# Editing an antibody Fv against a DUF2171 domain-containing protein

Target, a DUF2171 domain-containing protein from Gammaproteobacteria: MNYIDGQTAMVGDEVLIDGRHKGIVVACIDSGQYTAQYPQSEWAYLVEGTLIDTDFGGLIHYKNSANESIALVKRGVNL

Starting Fv, with heavy (HC) and light (LC) chains each numbered sequentially: VH: QVQLVQSGAEVKKPGASVKVSCKAFGYTSKPAYDHWVRQAPGQGLEWVGWIYPHSGRTNYAQKFQGRVTMTRDTSISTAYMELSRLRSDDTAVYYCARYYFTPDFLQIWGQGTMVTVSS VL: DIQMTQSPSSVSASVGDRVTIACRASESVLYGFNWYQQRPGKAPQLLIYAADSLASGVPSRFSGSGSGTDFTLTINSLQPEDFATYYCQQHRNHTWTFGGGTKLEIK

Here is the predicted structure of the unmutated complex.
Amino acid sequence: MNYIDGQTAMVGDEVLIDGRHKGIVVACIDSGQYTAQYPQSEWAYLVEGTLIDTDFGGLIHYKNSANESIALVKRGVNL
Amino acid sequence: QVQLVQSGAEVKKPGASVKVSCKAFGYTSKPAYDHWVRQAPGQGLEWVGWIYPHSGRTNYAQKFQGRVTMTRDTSISTAYMELSRLRSDDTAVYYCARYYFTPDFLQIWGQGTMVTVSS
Amino acid sequence: DIQMTQSPSSVSASVGDRVTIACRASESVLYGFNWYQQRPGKAPQLLIYAADSLASGVPSRFSGSGSGTDFTLTINSLQPEDFATYYCQQHRNHTWTFGGGTKLEIK
């Protein structure tokens, strides 16, 4: 998944969704990036997209075809 | 399009166990948790816990830890909630609810299963 | 553990009235907050998600507001089908907590 500015999503990223809601990227299924809380063995079956822990809906799976505007706010330092 | 159909009403004695089933009908590839919620007669809603059907991982409300077990059989699209060491205050309607964690926020609820615990 | 305090516990109102129901969380849930409607003998139905967004098929006379700890459900111009019990709910920390409910009765 790419953000609105064309940058590729990475685990640990802080994002802004539809100019309004904050989230943290917790898995990037497209690039094979996972965390201990969201391991490949449980989540890779979704095939594509990104898991974002959001301030409005909890965990949300965004497909690459999602219509939502997702903008990078801040990279995670240690990713 | 997705429907959740629960097993029929149960009458149990104190100290017994009950196992309620929740079968999903209809197609979807969307990821979801299966939640369980109960409601005693004339009372409010009380969350029991969830199961993630893909992995079988569970999260139980503290009140039910040690008495509730949630399982699933993915081959028949069915989730189960078992409550042990029943007592009269466990008398309630037990609902399953599928919460999809996709941008559309779809929720599907089963019709409820009445569990009556009486001596 | 997040506690949800809902008020009032019951409201008597007439068709056409405007009703406001309040819910308070013991700590911030940000926008991880829903409203449900439950008619007698039926399962709950999602009414408002993300504090202020209408679920699919919900009439525009329903509205939600708030964020963090203080939330409000407003029903403008009550209809006969709106006489039901309403529940608030938090879901921020991968758990659910419901408020105690507000029974909306015909006056």

All structures and binding outcomes here are computed predictions, untested by experiment.

## Round 1: HC Y99P

Q: What happens when proline replaces this CDR-H3 tyrosine?

A: Predicted binding is sharply reduced, and the starting design remains the current lead. HC Tyr99 only grazes target Gly57, yet the variant cannot be placed reliably on the target. The tyrosine may support the loop's shape.

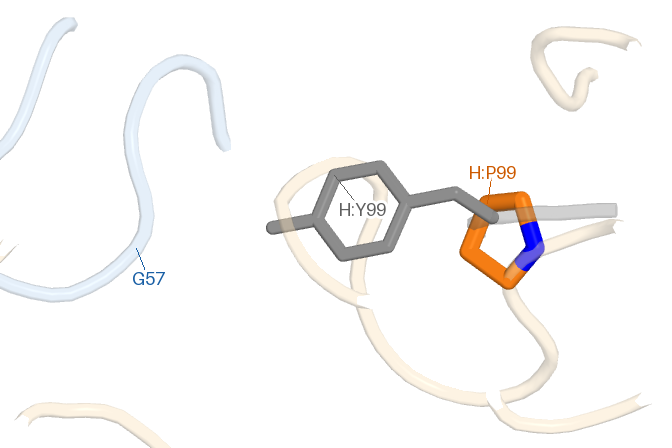
HC Y99P is overlaid on the earlier pose, with the old side chain gray, the new one orange and target Gly57 blue. Dashes in these pictures mark polar contacts in a single prediction; the text follows the consensus of the predictions, so the two can differ.

## Round 2: HC F105D/LC Y31I

Q: How does exchanging aromatic rings in CDR-H3 and CDR-L1 for aspartate and isoleucine fare?

A: The pair badly underperforms in silico and is dropped. HC Phe105 lies against target Phe56, Gly57 and Ile60, while LC Tyr31 meets target His21, Asp55 and Phe56. The variant has no dependable binding geometry. Both a charge beside nonpolar residues and the loss of a ring could cost, but their effects cannot be separated.

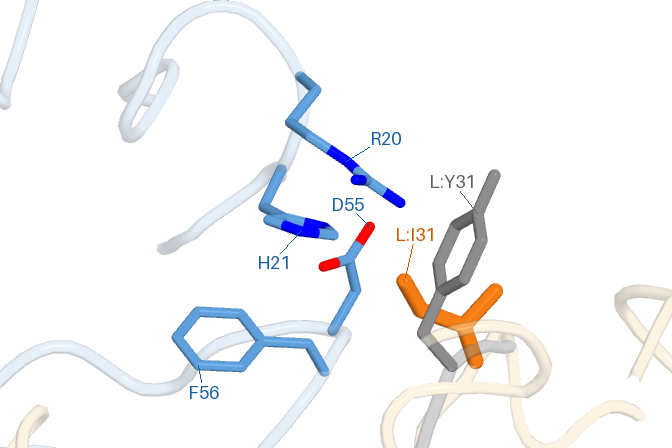
LC Y31I is shown with target Arg20, His21, Asp55 and Phe56.

## Round 3: LC D52T

Q: What follows from removing a negative charge in CDR-L2?

A: Predicted binding is essentially unchanged, and LC Asp52 stays. Its salt bridge to target Arg20 becomes a hydrogen bond from threonine, suggesting that a neutral polar partner suffices.

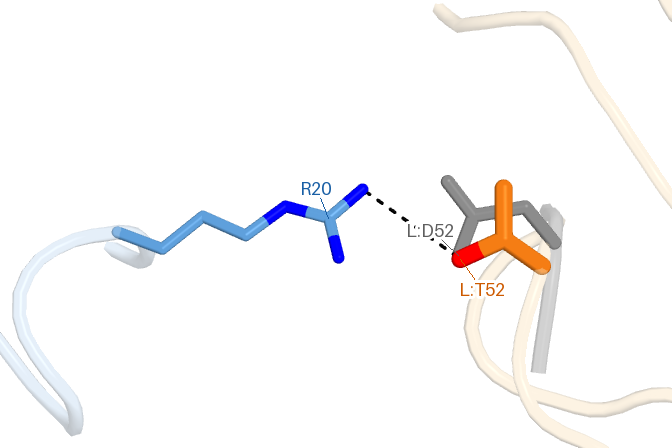
LC D52T is shown with target Arg20.

## Round 4: HC H54Y

Q: What does a larger ring do in CDR-H2?

A: It is predicted to be tolerated, without benefit, and is not kept. HC His54 rests against target Tyr45. Tyrosine also reaches target Glu42, but that extra contact apparently adds little.

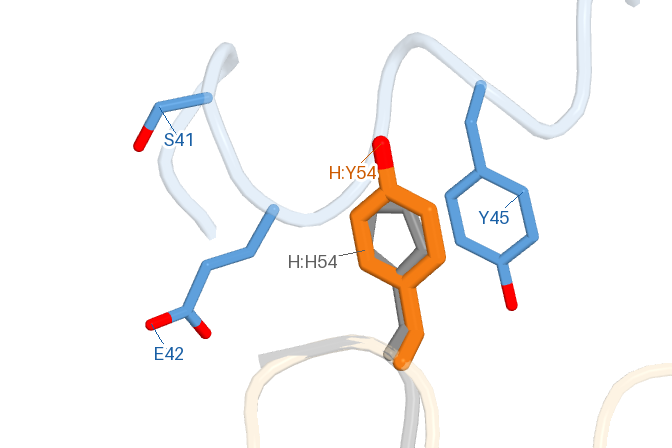
HC H54Y is shown with target Ser41, Glu42 and Tyr45.

## Round 5: LC A50I

Q: How does CDR-L2 respond to more hydrophobic bulk?

A: The edit is expected neither to help nor to hurt, so the current lead stands. Alanine and isoleucine both touch target Phe56, and the larger side chain finds no new partner.

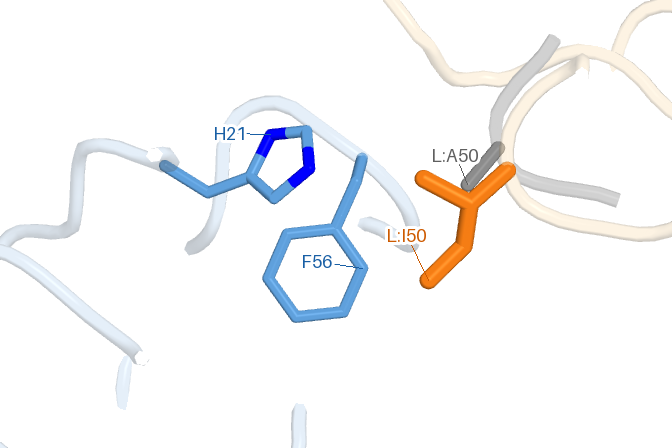
LC A50I is shown with target His21 and Phe56.

## Round 6: LC L30G

Q: What if this CDR-L1 residue loses its side chain?

A: The variant performs about equally in silico and is set aside. LC Leu30 leans on target Asp55, which glycine scarcely reaches. A nonpolar side chain against a charged residue probably contributes little.

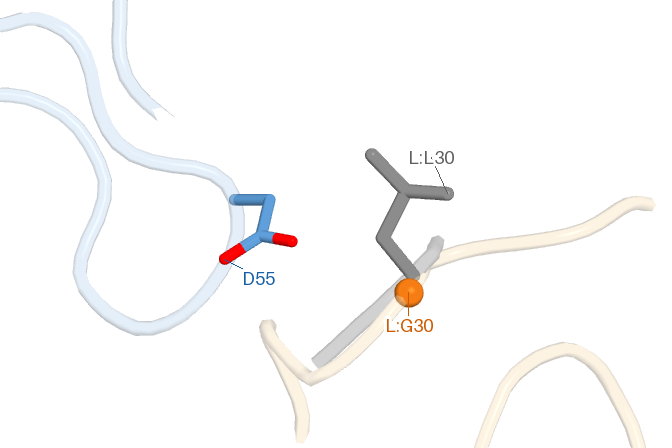
LC L30G is shown with target Asp55.

## Round 7: HC F101L

Q: How does leucine compare with phenylalanine in CDR-H3?

A: Leucine outperforms it in silico and enters the current lead. Both nestle against target Trp43 and Leu59 and form a backbone-to-backbone hydrogen bond with target His61. These matching contacts do not explain the gain, though a smaller, branched side chain may fit the hydrophobic patch more comfortably.

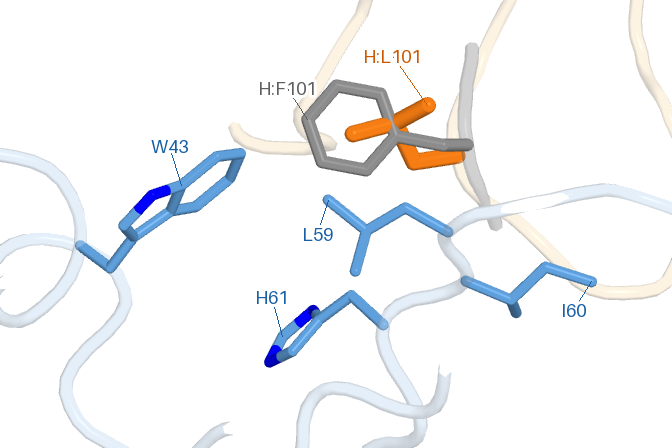
HC F101L is shown with target Trp43, Leu59, Ile60 and His61.

## Round 8: HC R57H/LC Y31R

Q: What comes of removing an arginine from CDR-H2 and adding one to CDR-L1?

A: The combination is predicted to be severely damaging and is discarded. HC Arg57 forms a salt bridge with target Glu42, whereas histidine makes no lasting contact. LC Arg31 still touches target Asp55 and Phe56, but lacks tyrosine's contact with target His21 and its backbone hydrogen bond to Asp55. Either edit, or both, could be responsible.

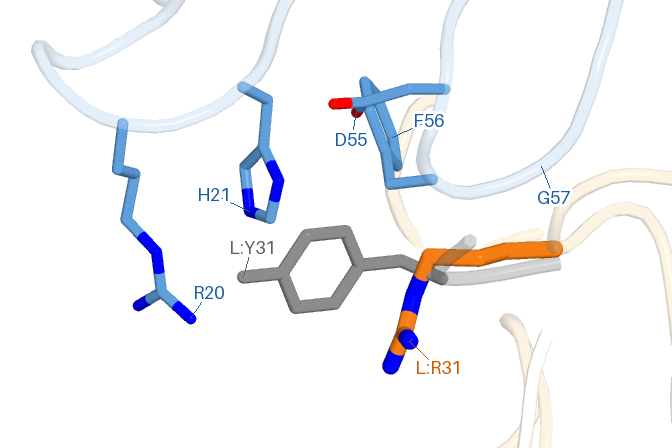
LC Y31R is shown with target Arg20, His21, Asp55, Phe56 and Gly57.

## Round 9: LC L30F

Q: What does an aromatic ring do at this CDR-L1 position?

A: Predicted binding stays level, and the edit is not adopted. Phenylalanine sits against target Asp55 as leucine does, and neither side chain can hydrogen-bond to the carboxylate.

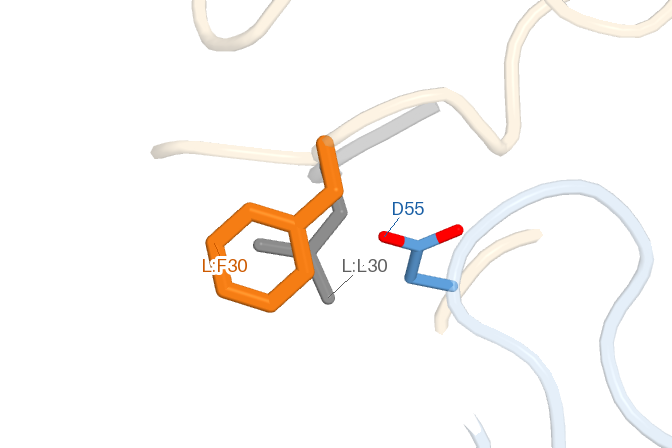
LC L30F is shown with target Asp55.

## Round 10: LC L30S

Q: What does a small polar side chain do at the same position?

A: Predicted binding is improved, and LC L30S joins HC F101L in the current lead. Serine keeps the contact with target Asp55 and adds a hydrogen bond to it. In CDR-L3, LC Arg92 now meets target Asp55, and LC His94 meets target Gly58. The hydroxyl plausibly suits this acidic spot, and small size alone seems insufficient, since glycine brings no gain.

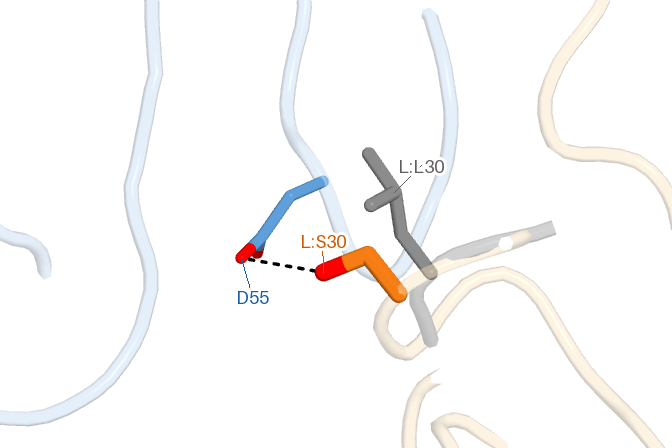
LC L30S is shown with target Asp55.

## Round 11: HC T102S

Q: What is the effect of trimming a methyl group from CDR-H3?

A: The edit is predicted to be neutral, and threonine stays. HC Thr102 only brushes target Ile60 and His61, and serine brushes Ile60 alone, so little seems to be at stake.

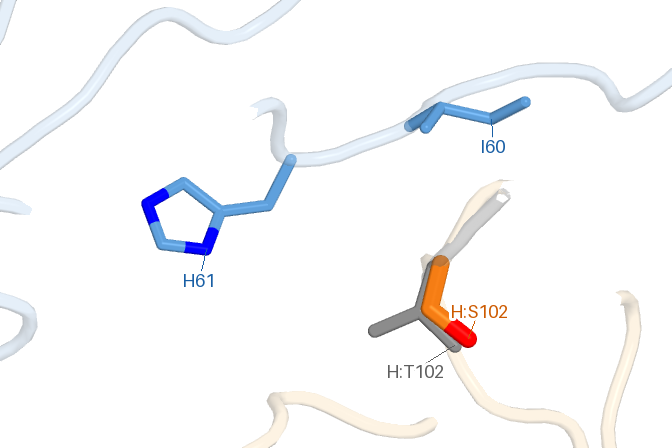
HC T102S is shown with target Ile60 and His61.

## Round 12: HC Y99S

Q: How does serine compare with this CDR-H3 tyrosine?

A: It is expected to hurt greatly and is rejected. In the current lead, HC Tyr99 hydrogen-bonds to the backbone of target Gly57, while the serine variant yields no trustworthy complex. Because proline fares similarly, the missing ring is a likelier cause than proline's backbone constraints alone.

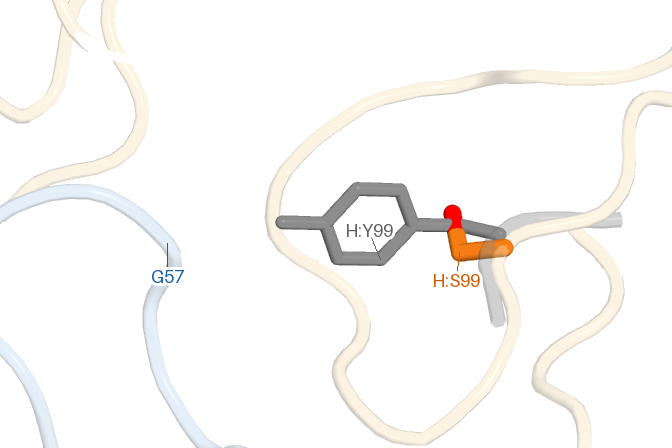
HC Y99S is overlaid on the earlier pose beside target Gly57.

## Round 13: HC S55R

Q: What happens with a long, positive side chain in CDR-H2?

A: The variant underperforms in silico, so serine stays. HC Ser55 touches and hydrogen-bonds to target Glu42. Arginine keeps the contact, forms a salt bridge with Glu42 and hydrogen-bonds to the backbone of target Ser41. These contacts leave the decline unexplained, although crowding positive charge near HC Arg57 is one possibility.

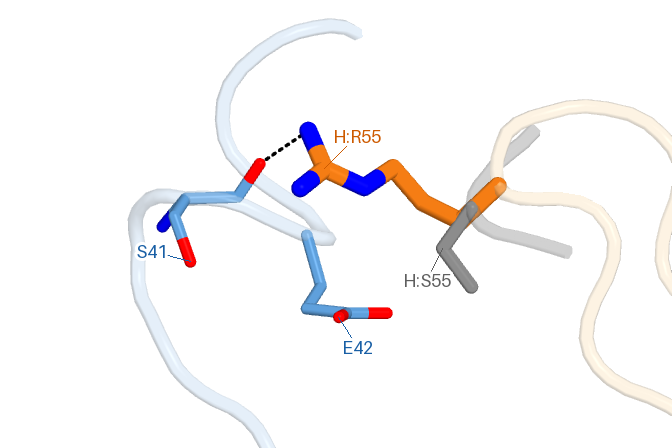
HC S55R is shown with target Ser41 and Glu42.

## Round 14: HC S55T/LC S30R

Q: What if serines in CDR-H2 and CDR-L1 become threonine and arginine?

A: Predicted binding is reduced, and neither edit is kept. HC Thr55 still touches target Glu42, and LC Arg30 still touches target Asp55, but both hydrogen bonds disappear. LC Arg92 and His94 also lose their contacts with target Asp55 and Gly58. The decline cannot be assigned to one edit.

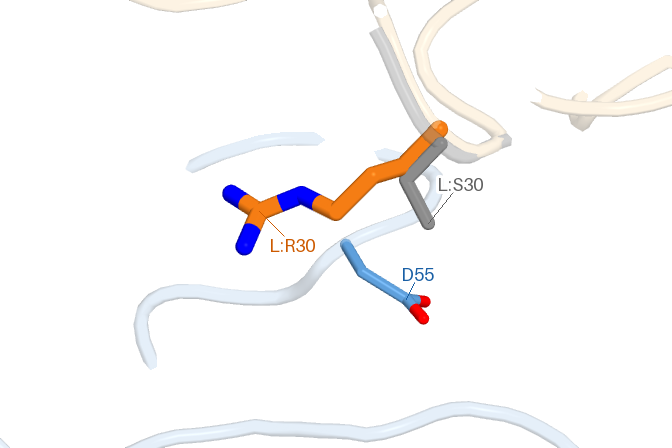
LC S30R is shown with target Asp55.

## Round 15: HC F105G/LC A55K

Q: What comes of removing a CDR-H3 ring while adding lysine to CDR-L2?

A: The pair is predicted to be advantageous, and both edits enter the current lead. HC Phe105's contacts with target Phe56, Gly57 and Ile60 vanish, and neither alanine nor lysine at LC position 55 steadily engages the target. Instead, HC Leu101 gains contact with target Ile60, HC Pro103 with target Phe56, and HC Tyr52 with target Tyr45.

Meanwhile, HC Pro103 leaves target Tyr62, and the hydrogen bonds from HC Tyr99 to target Gly57 and from LC Ser30 to target Asp55 are lost. Glycine may let CDR-H3 resettle on the hydrophobic surface, but neither edit is tested alone.

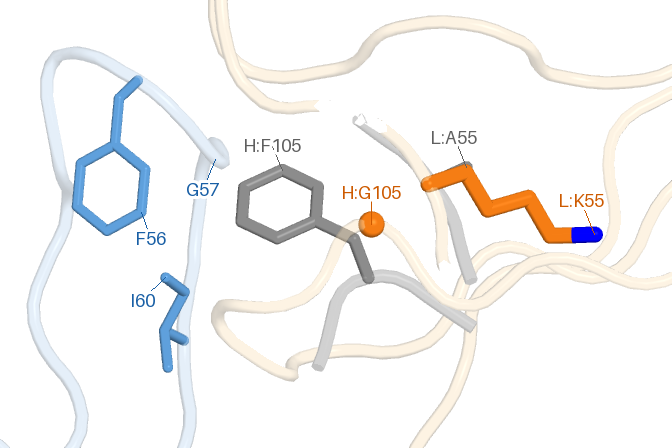
HC F105G/LC A55K is shown with target Phe56, Gly57 and Ile60.

## Round 16: HC S55H

Q: How does histidine fare in place of this CDR-H2 serine?

A: It roughly matches the current lead in silico and is not carried forward. Histidine gives up the hydrogen bond to target Glu42 but touches both Glu42 and target Trp43, while LC Ser30 regains its hydrogen bond to target Asp55. These changes may offset each other.

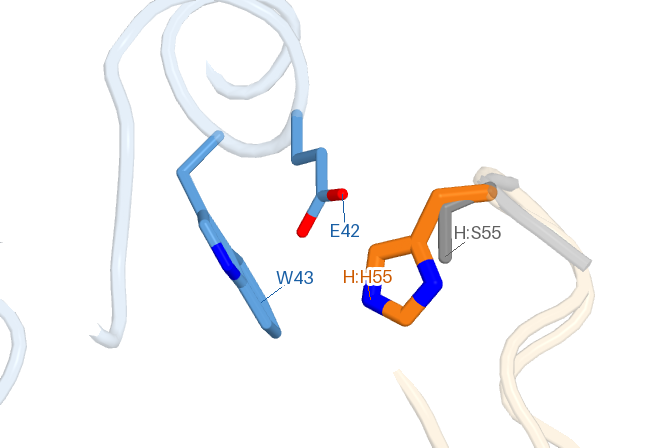
HC S55H is shown with target Glu42 and Trp43.

## Round 17: LC Y31P

Q: What happens when proline replaces the CDR-L1 tyrosine?

A: The edit is expected to hurt, and LC Tyr31 stays. Proline still meets target His21, Asp55 and Phe56, but the backbone hydrogen bond to Asp55 disappears, as does LC Ser30's contact with that residue. Proline's restricted backbone, which lacks an amide hydrogen, probably disturbs this pairing.

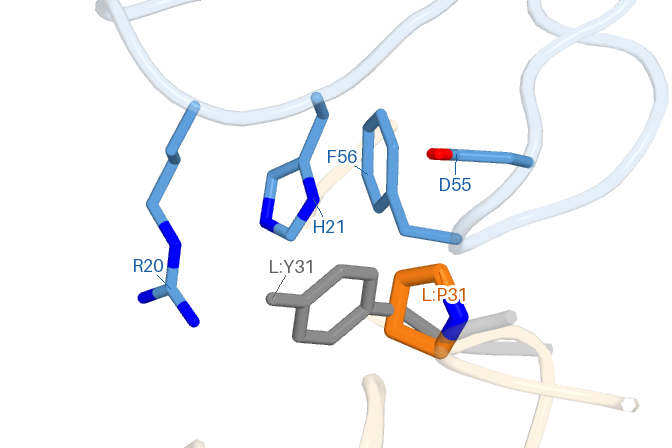
LC Y31P is shown with target Arg20, His21, Asp55 and Phe56.

## The design with HC F101L/F105G and LC L30S/A55K

The best design of the series far outperforms the start in silico and has a confidently modelled interface: VH: QVQLVQSGAEVKKPGASVKVSCKAFGYTSKPAYDHWVRQAPGQGLEWVGWIYPHSGRTNYAQKFQGRVTMTRDTSISTAYMELSRLRSDDTAVYYCARYYLTPDGLQIWGQGTMVTVSS VL: DIQMTQSPSSVSASVGDRVTIACRASESVSYGFNWYQQRPGKAPQLLIYAADSLKSGVPSRFSGSGSGTDFTLTINSLQPEDFATYYCQQHRNHTWTFGGGTKLEIK

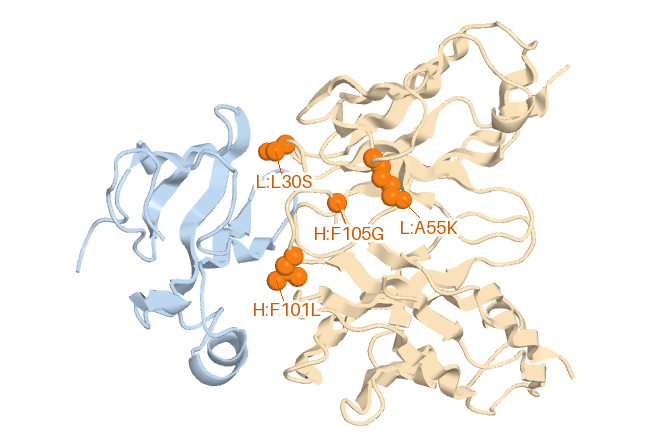
The final complex shows the target in pale blue and the binder in pale orange, with side chains that differ from the start as orange spheres.

## What the predictions favor

On the target's hydrophobic surface of Trp43, Phe56, Leu59 and Ile60, the predictions favor compact nonpolar side chains: HC Leu101, backbone-bonded to target His61, and HC Pro103. They also favor keeping HC Tyr99, perhaps as loop support, and pairing HC Gly105 with LC Lys55.

Around target Asp55, they favor a small polar LC Ser30, an aromatic LC Tyr31, and backbone hydrogen bonds from LC Tyr31 and Gly32. LC His91, Arg92 and His94 add contacts nearby. At the target helix, HC Tyr52 and His54 cover target Tyr45, while HC Ser55 and Arg57 give target Glu42 polar and positive partners.

The predictions argue against proline or serine at HC 99, proline at LC 31 and arginine at HC 55. HC F105D/LC Y31I, HC R57H/LC Y31R and HC S55T/LC S30R are disfavored as pairs. The edits tried at LC 50, LC 52, HC 54 and HC 102 are tolerated without predicted gain, so extra bulk or an extra contact is not in itself a reason to change a residue.